# Reshaping a nanobody against a YbaY family lipoprotein

The surface this nanobody covered was a set of strands, with neighbouring loops, on a YbaY family lipoprotein from Bradyrhizobium. It mixed greasy side chains with charged ones. Everything said here about structures and binding came from a prediction model, not from a lab experiment.

Target sequence: MEITGTLRVTDRGEVGALRGIVRLEDVTLADARSRVIATGPIVLQQGEDEGRFSISIPDDIERRAQYILSARLEGEHLQTGRACVFGTVVAYPWQPHDPPQDHLIVARRWTRQSN

Starting nanobody, 119 residues: QVQLVESGGGLVQAGGSLRLSCAASGYTSSINFMGWYRQAPGKERELVAGILLGEGLIYYADSVKGRFTISRDNAKNTVYLQMNSLKPEDTAVYYCAASRGFTPSTAYWGQGTQVTVSS

The predicted pose of the binder on its target:
Amino acid sequence: MEITGTLRVTDRGEVGALRGIVRLEDVTLADARSRVIATGPIVLQQGEDEGRFSISIPDDIERRAQYILSARLEGEHLQTGRACVFGTVVAYPWQPHDPPQDHLIVARRWTRQSN
Amino acid sequence: QVQLVESGGGLVQAGGSLRLSCAASGYTSSINFMGWYRQAPGKERELVAGILLGEGLIYYADSVKGRFTISRDNAKNTVYLQMNSLKPEDTAVYYCAASRGFTPSTAYWGQGTQVTVSS
């Protein structure tokens, strides 16, 4: 069984290729770290604000758990070479019984705080 | 368990400032994200500002960039939100959140503090 969709980044600016992963996470237990069930790679070439992802998930996935999709990508600023991070900032719920449909998830830019 | 206590909300005129505080207590050693969410009536909660504590990475929503500043005091497990140049559109209940992951579905939440900006 696969989850497919599009990852979009916003405010990319002058950042080269972005590489990272999209995750399916079990978030049922609030007091525990989420458990990564499956991942898929994601690459956005320089100039691409969207990319396709696919996550292969086990057929025996627990159907009563709460799941979300999340993503983190990294790249480098074209002029400075500094690391740039894009990551999801909202929960994207997923259920095992949902109809097969493409998902849209959005990653937002995080920045390093200067002193 | 982690408990979050917000303070600093209130009524302020447009153009004014407020500083929100959120103190975390309990089993905080594995908390790696803290942030401020807001919810206006009839709208969903949105992340306004967040910090990844170990990496020092900061996120701001577009609507608050340049006006709001998130900061932290590691010694007290406290994060602050300095809100300047407040607009009526900033009126909402502001919630502190913390998580051991990136997303609000694994987050701890405070009770919320009301911010009201009058014109």

Numbering runs sequentially along each chain, not by an antibody scheme. A script chose the mutations, all in the binder, and each variant was built on and compared with the parent sequence, the best design up to that point.

## 1. I51->F, Y59->W and T103->V

I'd call this trio a heavy loser for predicted binding. In CDR2, F51 reached the target's Q113, while W59 kept tyrosine's partners, V89, R108 and W110. CDR3 position 103 remained peripheral. The binder's framework, however, lost L47's contact with target V89 and K65's salt bridge to target D11. The larger rings may have shifted the fit.

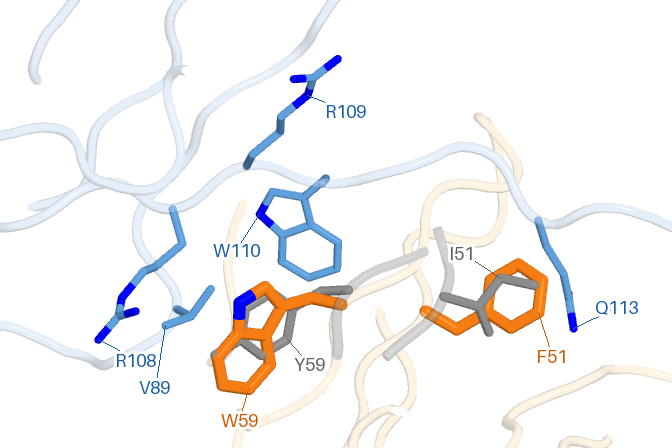
Y59->W and I51->F near target V89, R108, W110 and Q113, with old side chains gray, new ones orange and target residues blue. Here and below, any dashes link polar atoms that lie close in one sampled model; only those that persist from model to model count as bonds in the text.

## 2. L57->N, R100->P and Y108->H

Carrying these mutations, the binder was predicted to bind far worse than its parent. L57 had nestled against the target's V85, W110 and R112; asparagine lost R112 and put a polar group on a greasy patch. In CDR3, P100 traded target A32 for R33, and H108 gave up a hydrogen bond to D31 for one to A30's backbone. Any of these could have hurt.

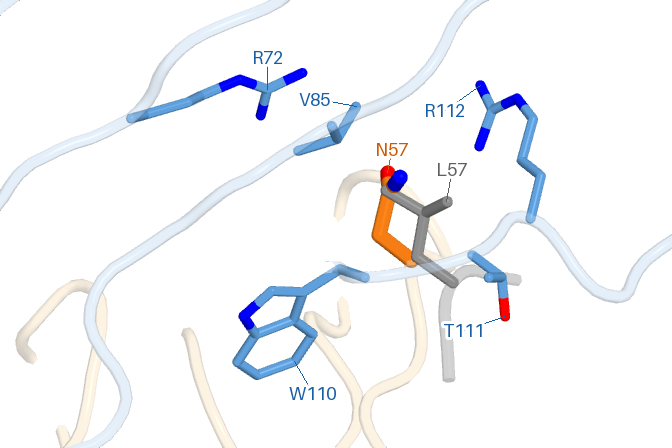
L57->N beside target V85, W110 and R112.

## 3. G50->R, I51->V and G56->A

These three together: predicted to make a much poorer binder than the parent. G50 had skimmed the target's W110, whereas arginine hydrogen-bonded to V89's backbone, and the binder's L47 lost hold of V89. V51 made no lasting contact, and A56 lost glycine's backbone hydrogen bond to target Q113. Crowding at position 50 was one plausible cause.

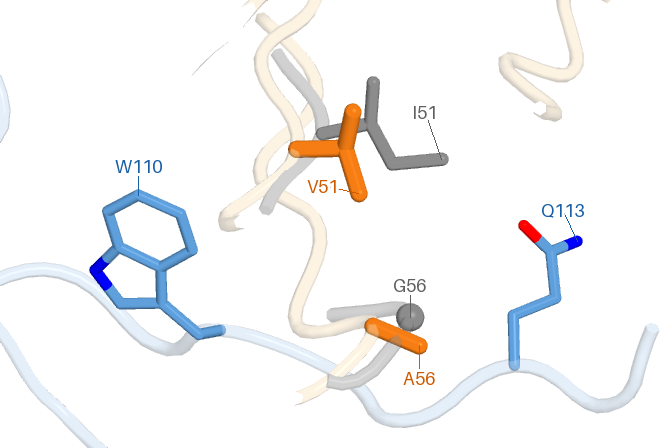
G56->A and I51->V near target W110 and Q113.

## 4. N32->R, G101->S and S105->V

I'd call this set a predicted winner, and it became the parent. Where glycine had made no stable contact, S101 hydrogen-bonded to the target's S34, including its backbone. V105 kept target I68 and added A91, nonpolar neighbours that suit valine. In CDR1, previously unengaged position 32 now leaned on target R33 despite the like charge. The credit could not be divided.

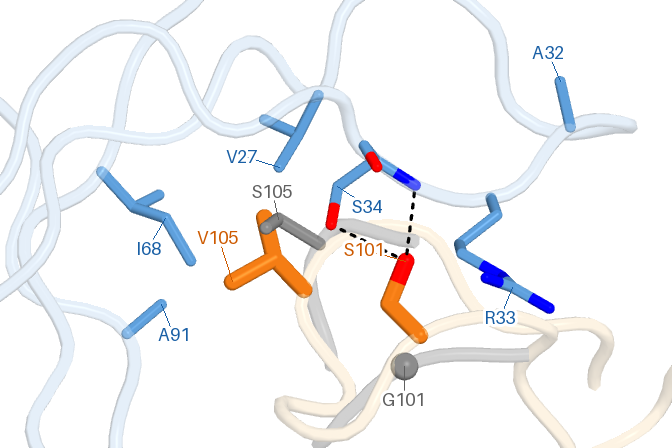
S105->V and G101->S among target V27, S34, I68 and A91.

## 5. S101->Y

With S101->Y, the binder's modelled binding was impaired. Tyrosine lay against the target's V27 and S34 and hydrogen-bonded to V27's backbone, but serine's bonds to S34 disappeared. A short hydroxyl-bearing side chain apparently fitted this loop better than a long aromatic one.

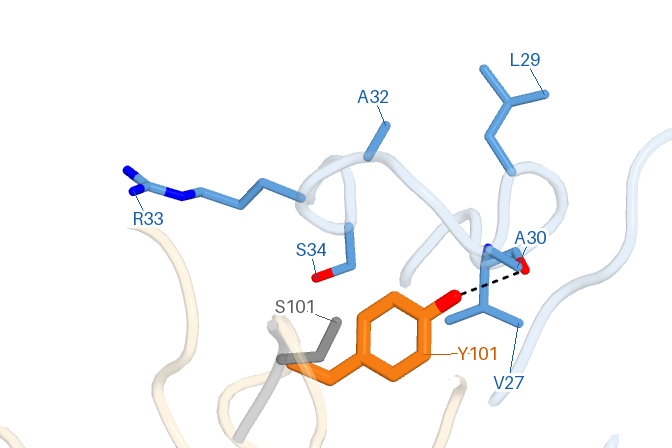
S101->Y beside target V27 and S34.

## 6. Y59->S, T106->R and Y108->L

This combination: predicted to bind far more weakly than the parent. S59 kept the target's W110 and bonded to R109's backbone, but surrendered V89 and R108. R106 supplemented threonine's contact with target V27 by touching A30 and bonding to Q66 and the loop backbone. L108 let go of target D31, and binder S101 lost S34. The new bonds evidently did not repay the losses.

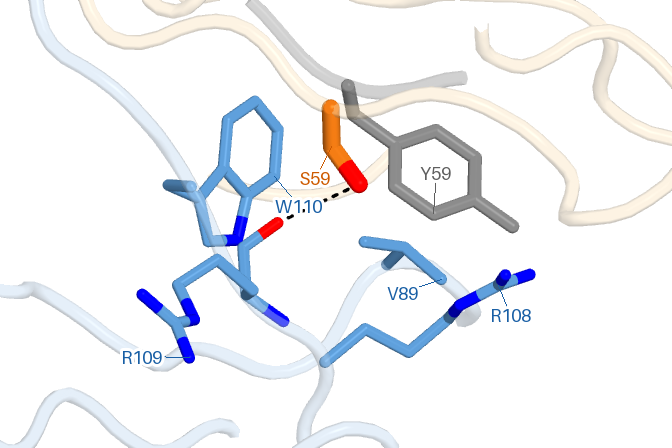
Y59->S near target V89, R108, R109 and W110.

## 7. G56->D, F102->E and A107->L

I'd call these a winner for predicted binding, and all three were carried forward. F102 had by now only grazed the target's R23; glutamate formed a salt bridge with R33, a natural use of acid against an arginine-rich surface. D56 restored the backbone bond to target Q113, which had faded in the parent. Neither residue at 107 engaged the target. The polar gains probably helped, though neither was tested alone.

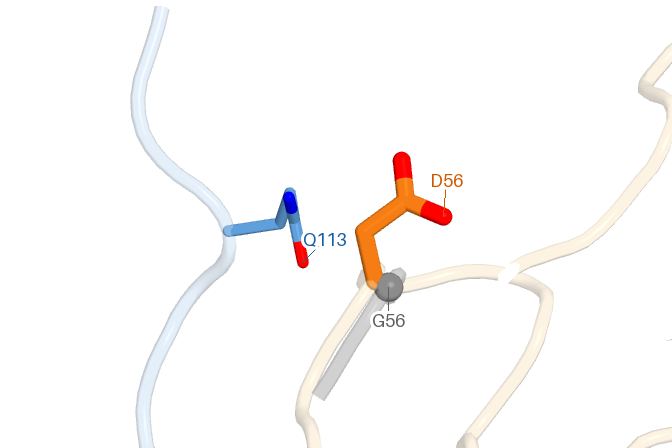
G56->D beside target Q113.

## 8. I58->L

Carrying I58->L, the binder was essentially unchanged in predicted binding, so the parent stayed. Both residues touched the target's Q113 and made a backbone-to-backbone hydrogen bond with T111, an interaction that needs no particular side chain.

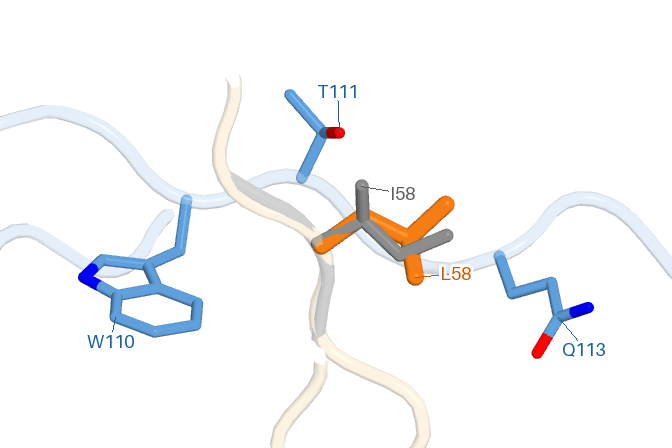
I58->L beside target T111 and Q113.

## 9. R32->K, I58->V and R100->K

These conservative swaps: expected to be on par with the parent, which was retained. K32 only brushed the target's R33, where arginine had sat close, and V58 preserved isoleucine's contacts. K100 stayed against target A32 and R33, replacing the salt bridge to D31 with backbone hydrogen bonds. Similar chemistry seemed to give a similar fit.

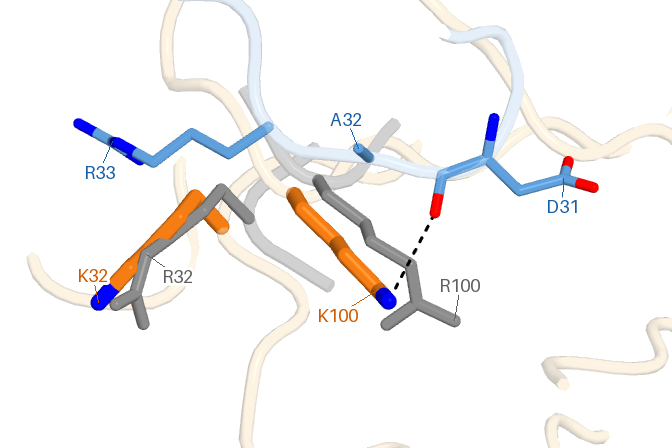
R100->K and R32->K near target D31, A32 and R33.

## 10. G50->Y, Y59->V and V105->M

I'd call this variant a severe loser in the prediction. The model could not place the binder reliably, so there were no new contacts to interpret. In the parent, G50 had bordered the target's W110, Y59 had spanned V89, R108 and W110, and V105 had met V27 and I68. Disturbing all three may have been too much.

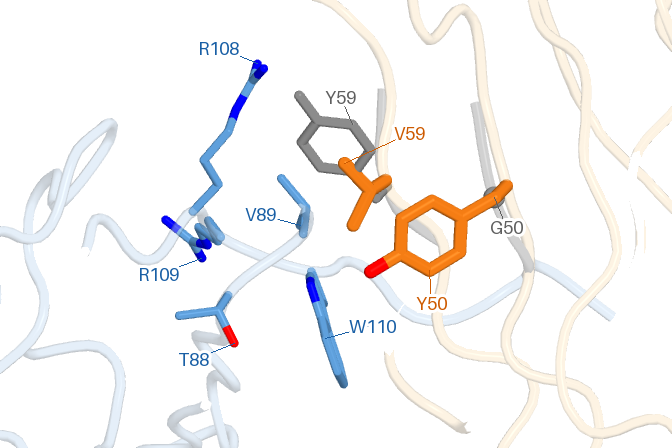
Y59->V and G50->Y with target V89, R108 and W110.

## 11. F33->I, L57->A and R100->H

With these mutations, computed binding was badly impaired. I33 lost phenylalanine's contact with the target's W110, and A57 kept W110 but no longer reached V85 or R112. H100 retained target R33 while dropping A32 and the D31 salt bridge. Thinner hydrophobic cover around W110 was a likely contributor.

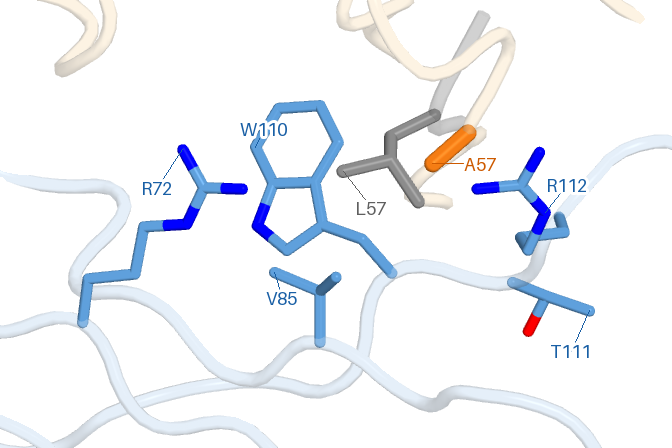
L57->A near target V85, W110 and R112.

## 12. T106->N

T106->N in the binder: predicted to bind better, and so the new parent. Threonine had rested against the target's V27 and A30. Asparagine kept A30 and hydrogen-bonded to the backbone of V27 and L29, while binder E55 gained a salt bridge to target R112. A compact amide seemed well matched to this loop. Arginine had also bonded here in variant 6, but its companion mutations obscured its effect.

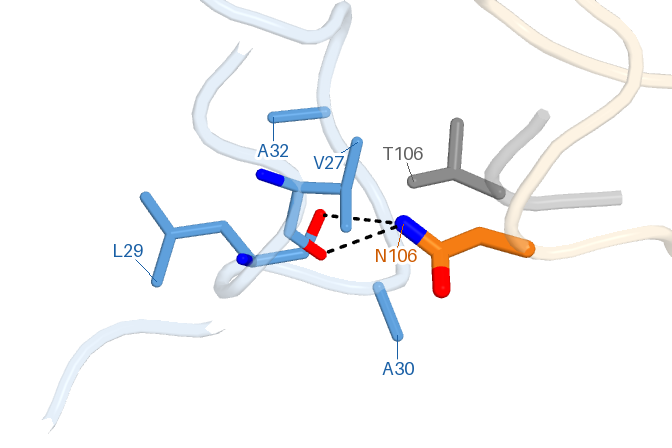
T106->N beside target V27, L29 and A30.

## 13. G50->K

I'd call G50->K a loser for predicted binding. Lysine pressed against the target's W110, which glycine had scarcely reached, but the binder's F33 lost that same tryptophan. Binder E55 lost its bridge to target R112, and E102 swapped R33 for R23 and R72. Together with the arginine and tyrosine variants, this suggested little room at position 50.

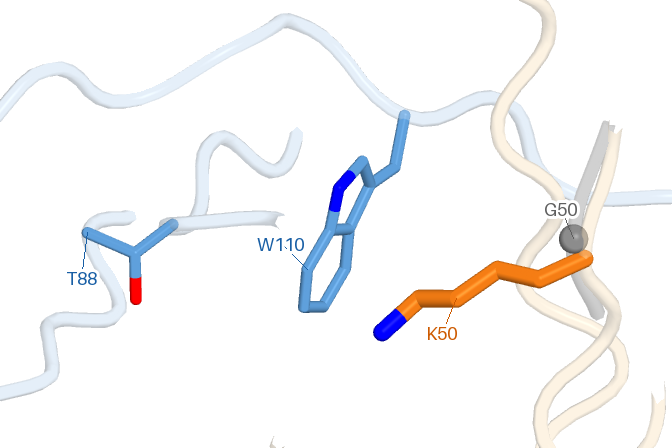
G50->K near target T88 and W110.

## 14. I51->P

Carrying I51->P, the binder was predicted to bind less well. Isoleucine's faint contacts with the target's W110 and Q113 vanished, as did binder E55's backbone bond and salt bridge to target R112. Position 51 may have supported the shape of CDR2, which would also fit the poor variants containing phenylalanine or valine there.

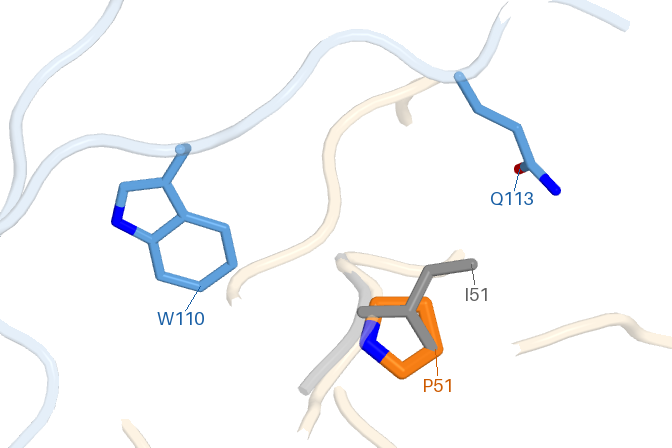
I51->P near target W110 and Q113.

## 15. P104->I

P104->I in CDR3: modelled as about level with the parent, so it was not kept. Isoleucine preserved proline's contact with the target's V89 and added W110, while binder T103 moved from target A91 toward E25. The extra hydrophobic contact brought no evident benefit.

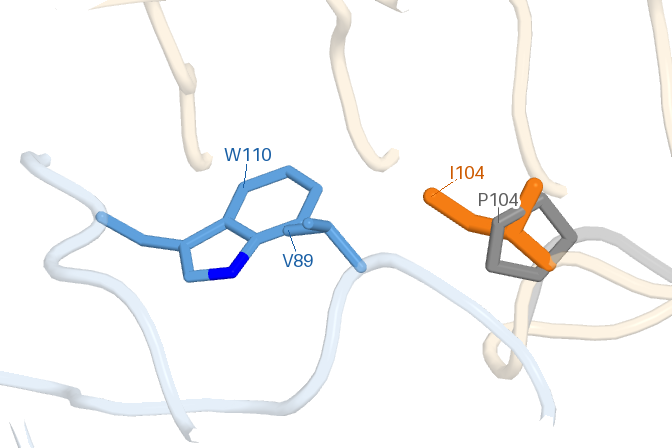
P104->I beside target V89 and W110.

## 16. I58->P

I'd call I58->P neutral for predicted binding, and the parent stood. Proline shifted from the target's Q113 to T111 and R112, yet kept the backbone bond to T111, presumably through its carbonyl, since proline lacks an amide hydrogen. Binder E55's bridge to target R112 and D56's bond to Q113 were lost, while L47 regained V89, perhaps in compensation.

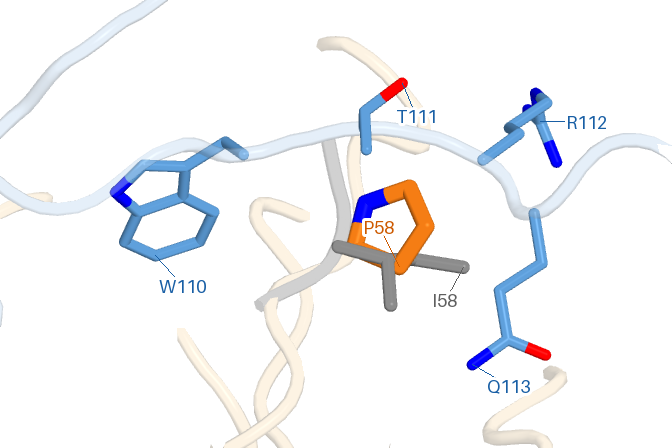
I58->P beside target T111, R112 and Q113.

## What this target wants from a binder

Variant 12 was the best overall, with a confidently modelled interface and far better predicted binding than the start. It carried N32->R, G56->D, G101->S, F102->E, S105->V, T106->N and A107->L.

Final sequence: QVQLVESGGGLVQAGGSLRLSCAASGYTSSIRFMGWYRQAPGKERELVAGILLGEDLIYYADSVKGRFTISRDNAKNTVYLQMNSLKPEDTAVYYCAASRSETPVNLYWGQGTQVTVSS

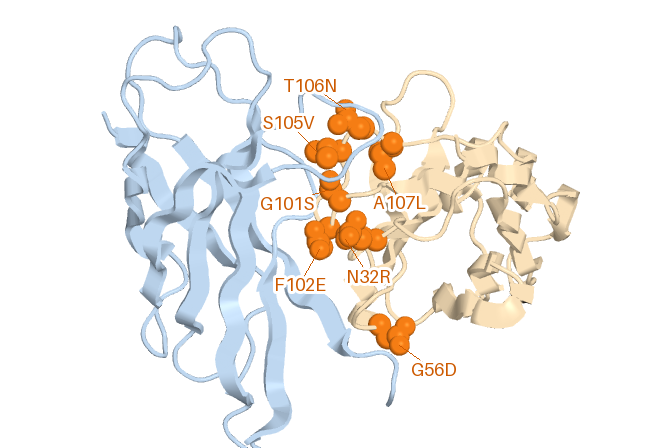
The final complex, with the target pale blue, the binder pale orange and side chains that differ from the start as orange spheres.

The predictions favored hydrophobic cover for the target's W110, supplied by binder F33, L52, L57 and Y59, with compact V105 against target V27 and I68. Variants replacing F33, L57 or Y59 all fared much worse, although always with other mutations present.

Around that core, the favored design met charges with their opposites: binder E55 with target R72 and R112, E102 with R33, and K65 with D11. Along the target's loop from V27 to S34, the predictions preferred small hydrogen-bonding side chains, serine at binder position 101 and asparagine at 106, with R100 and Y108 holding target D31.

Binder position 58 tolerated several nonpolar residues, each preserving the backbone bond to target T111. Position 104 accepted isoleucine, and 32 and 100 accepted lysine. The changes to avoid, by these predictions, were bulk at 50, proline at 51 and a large ring at 101, even when they offered a new contact.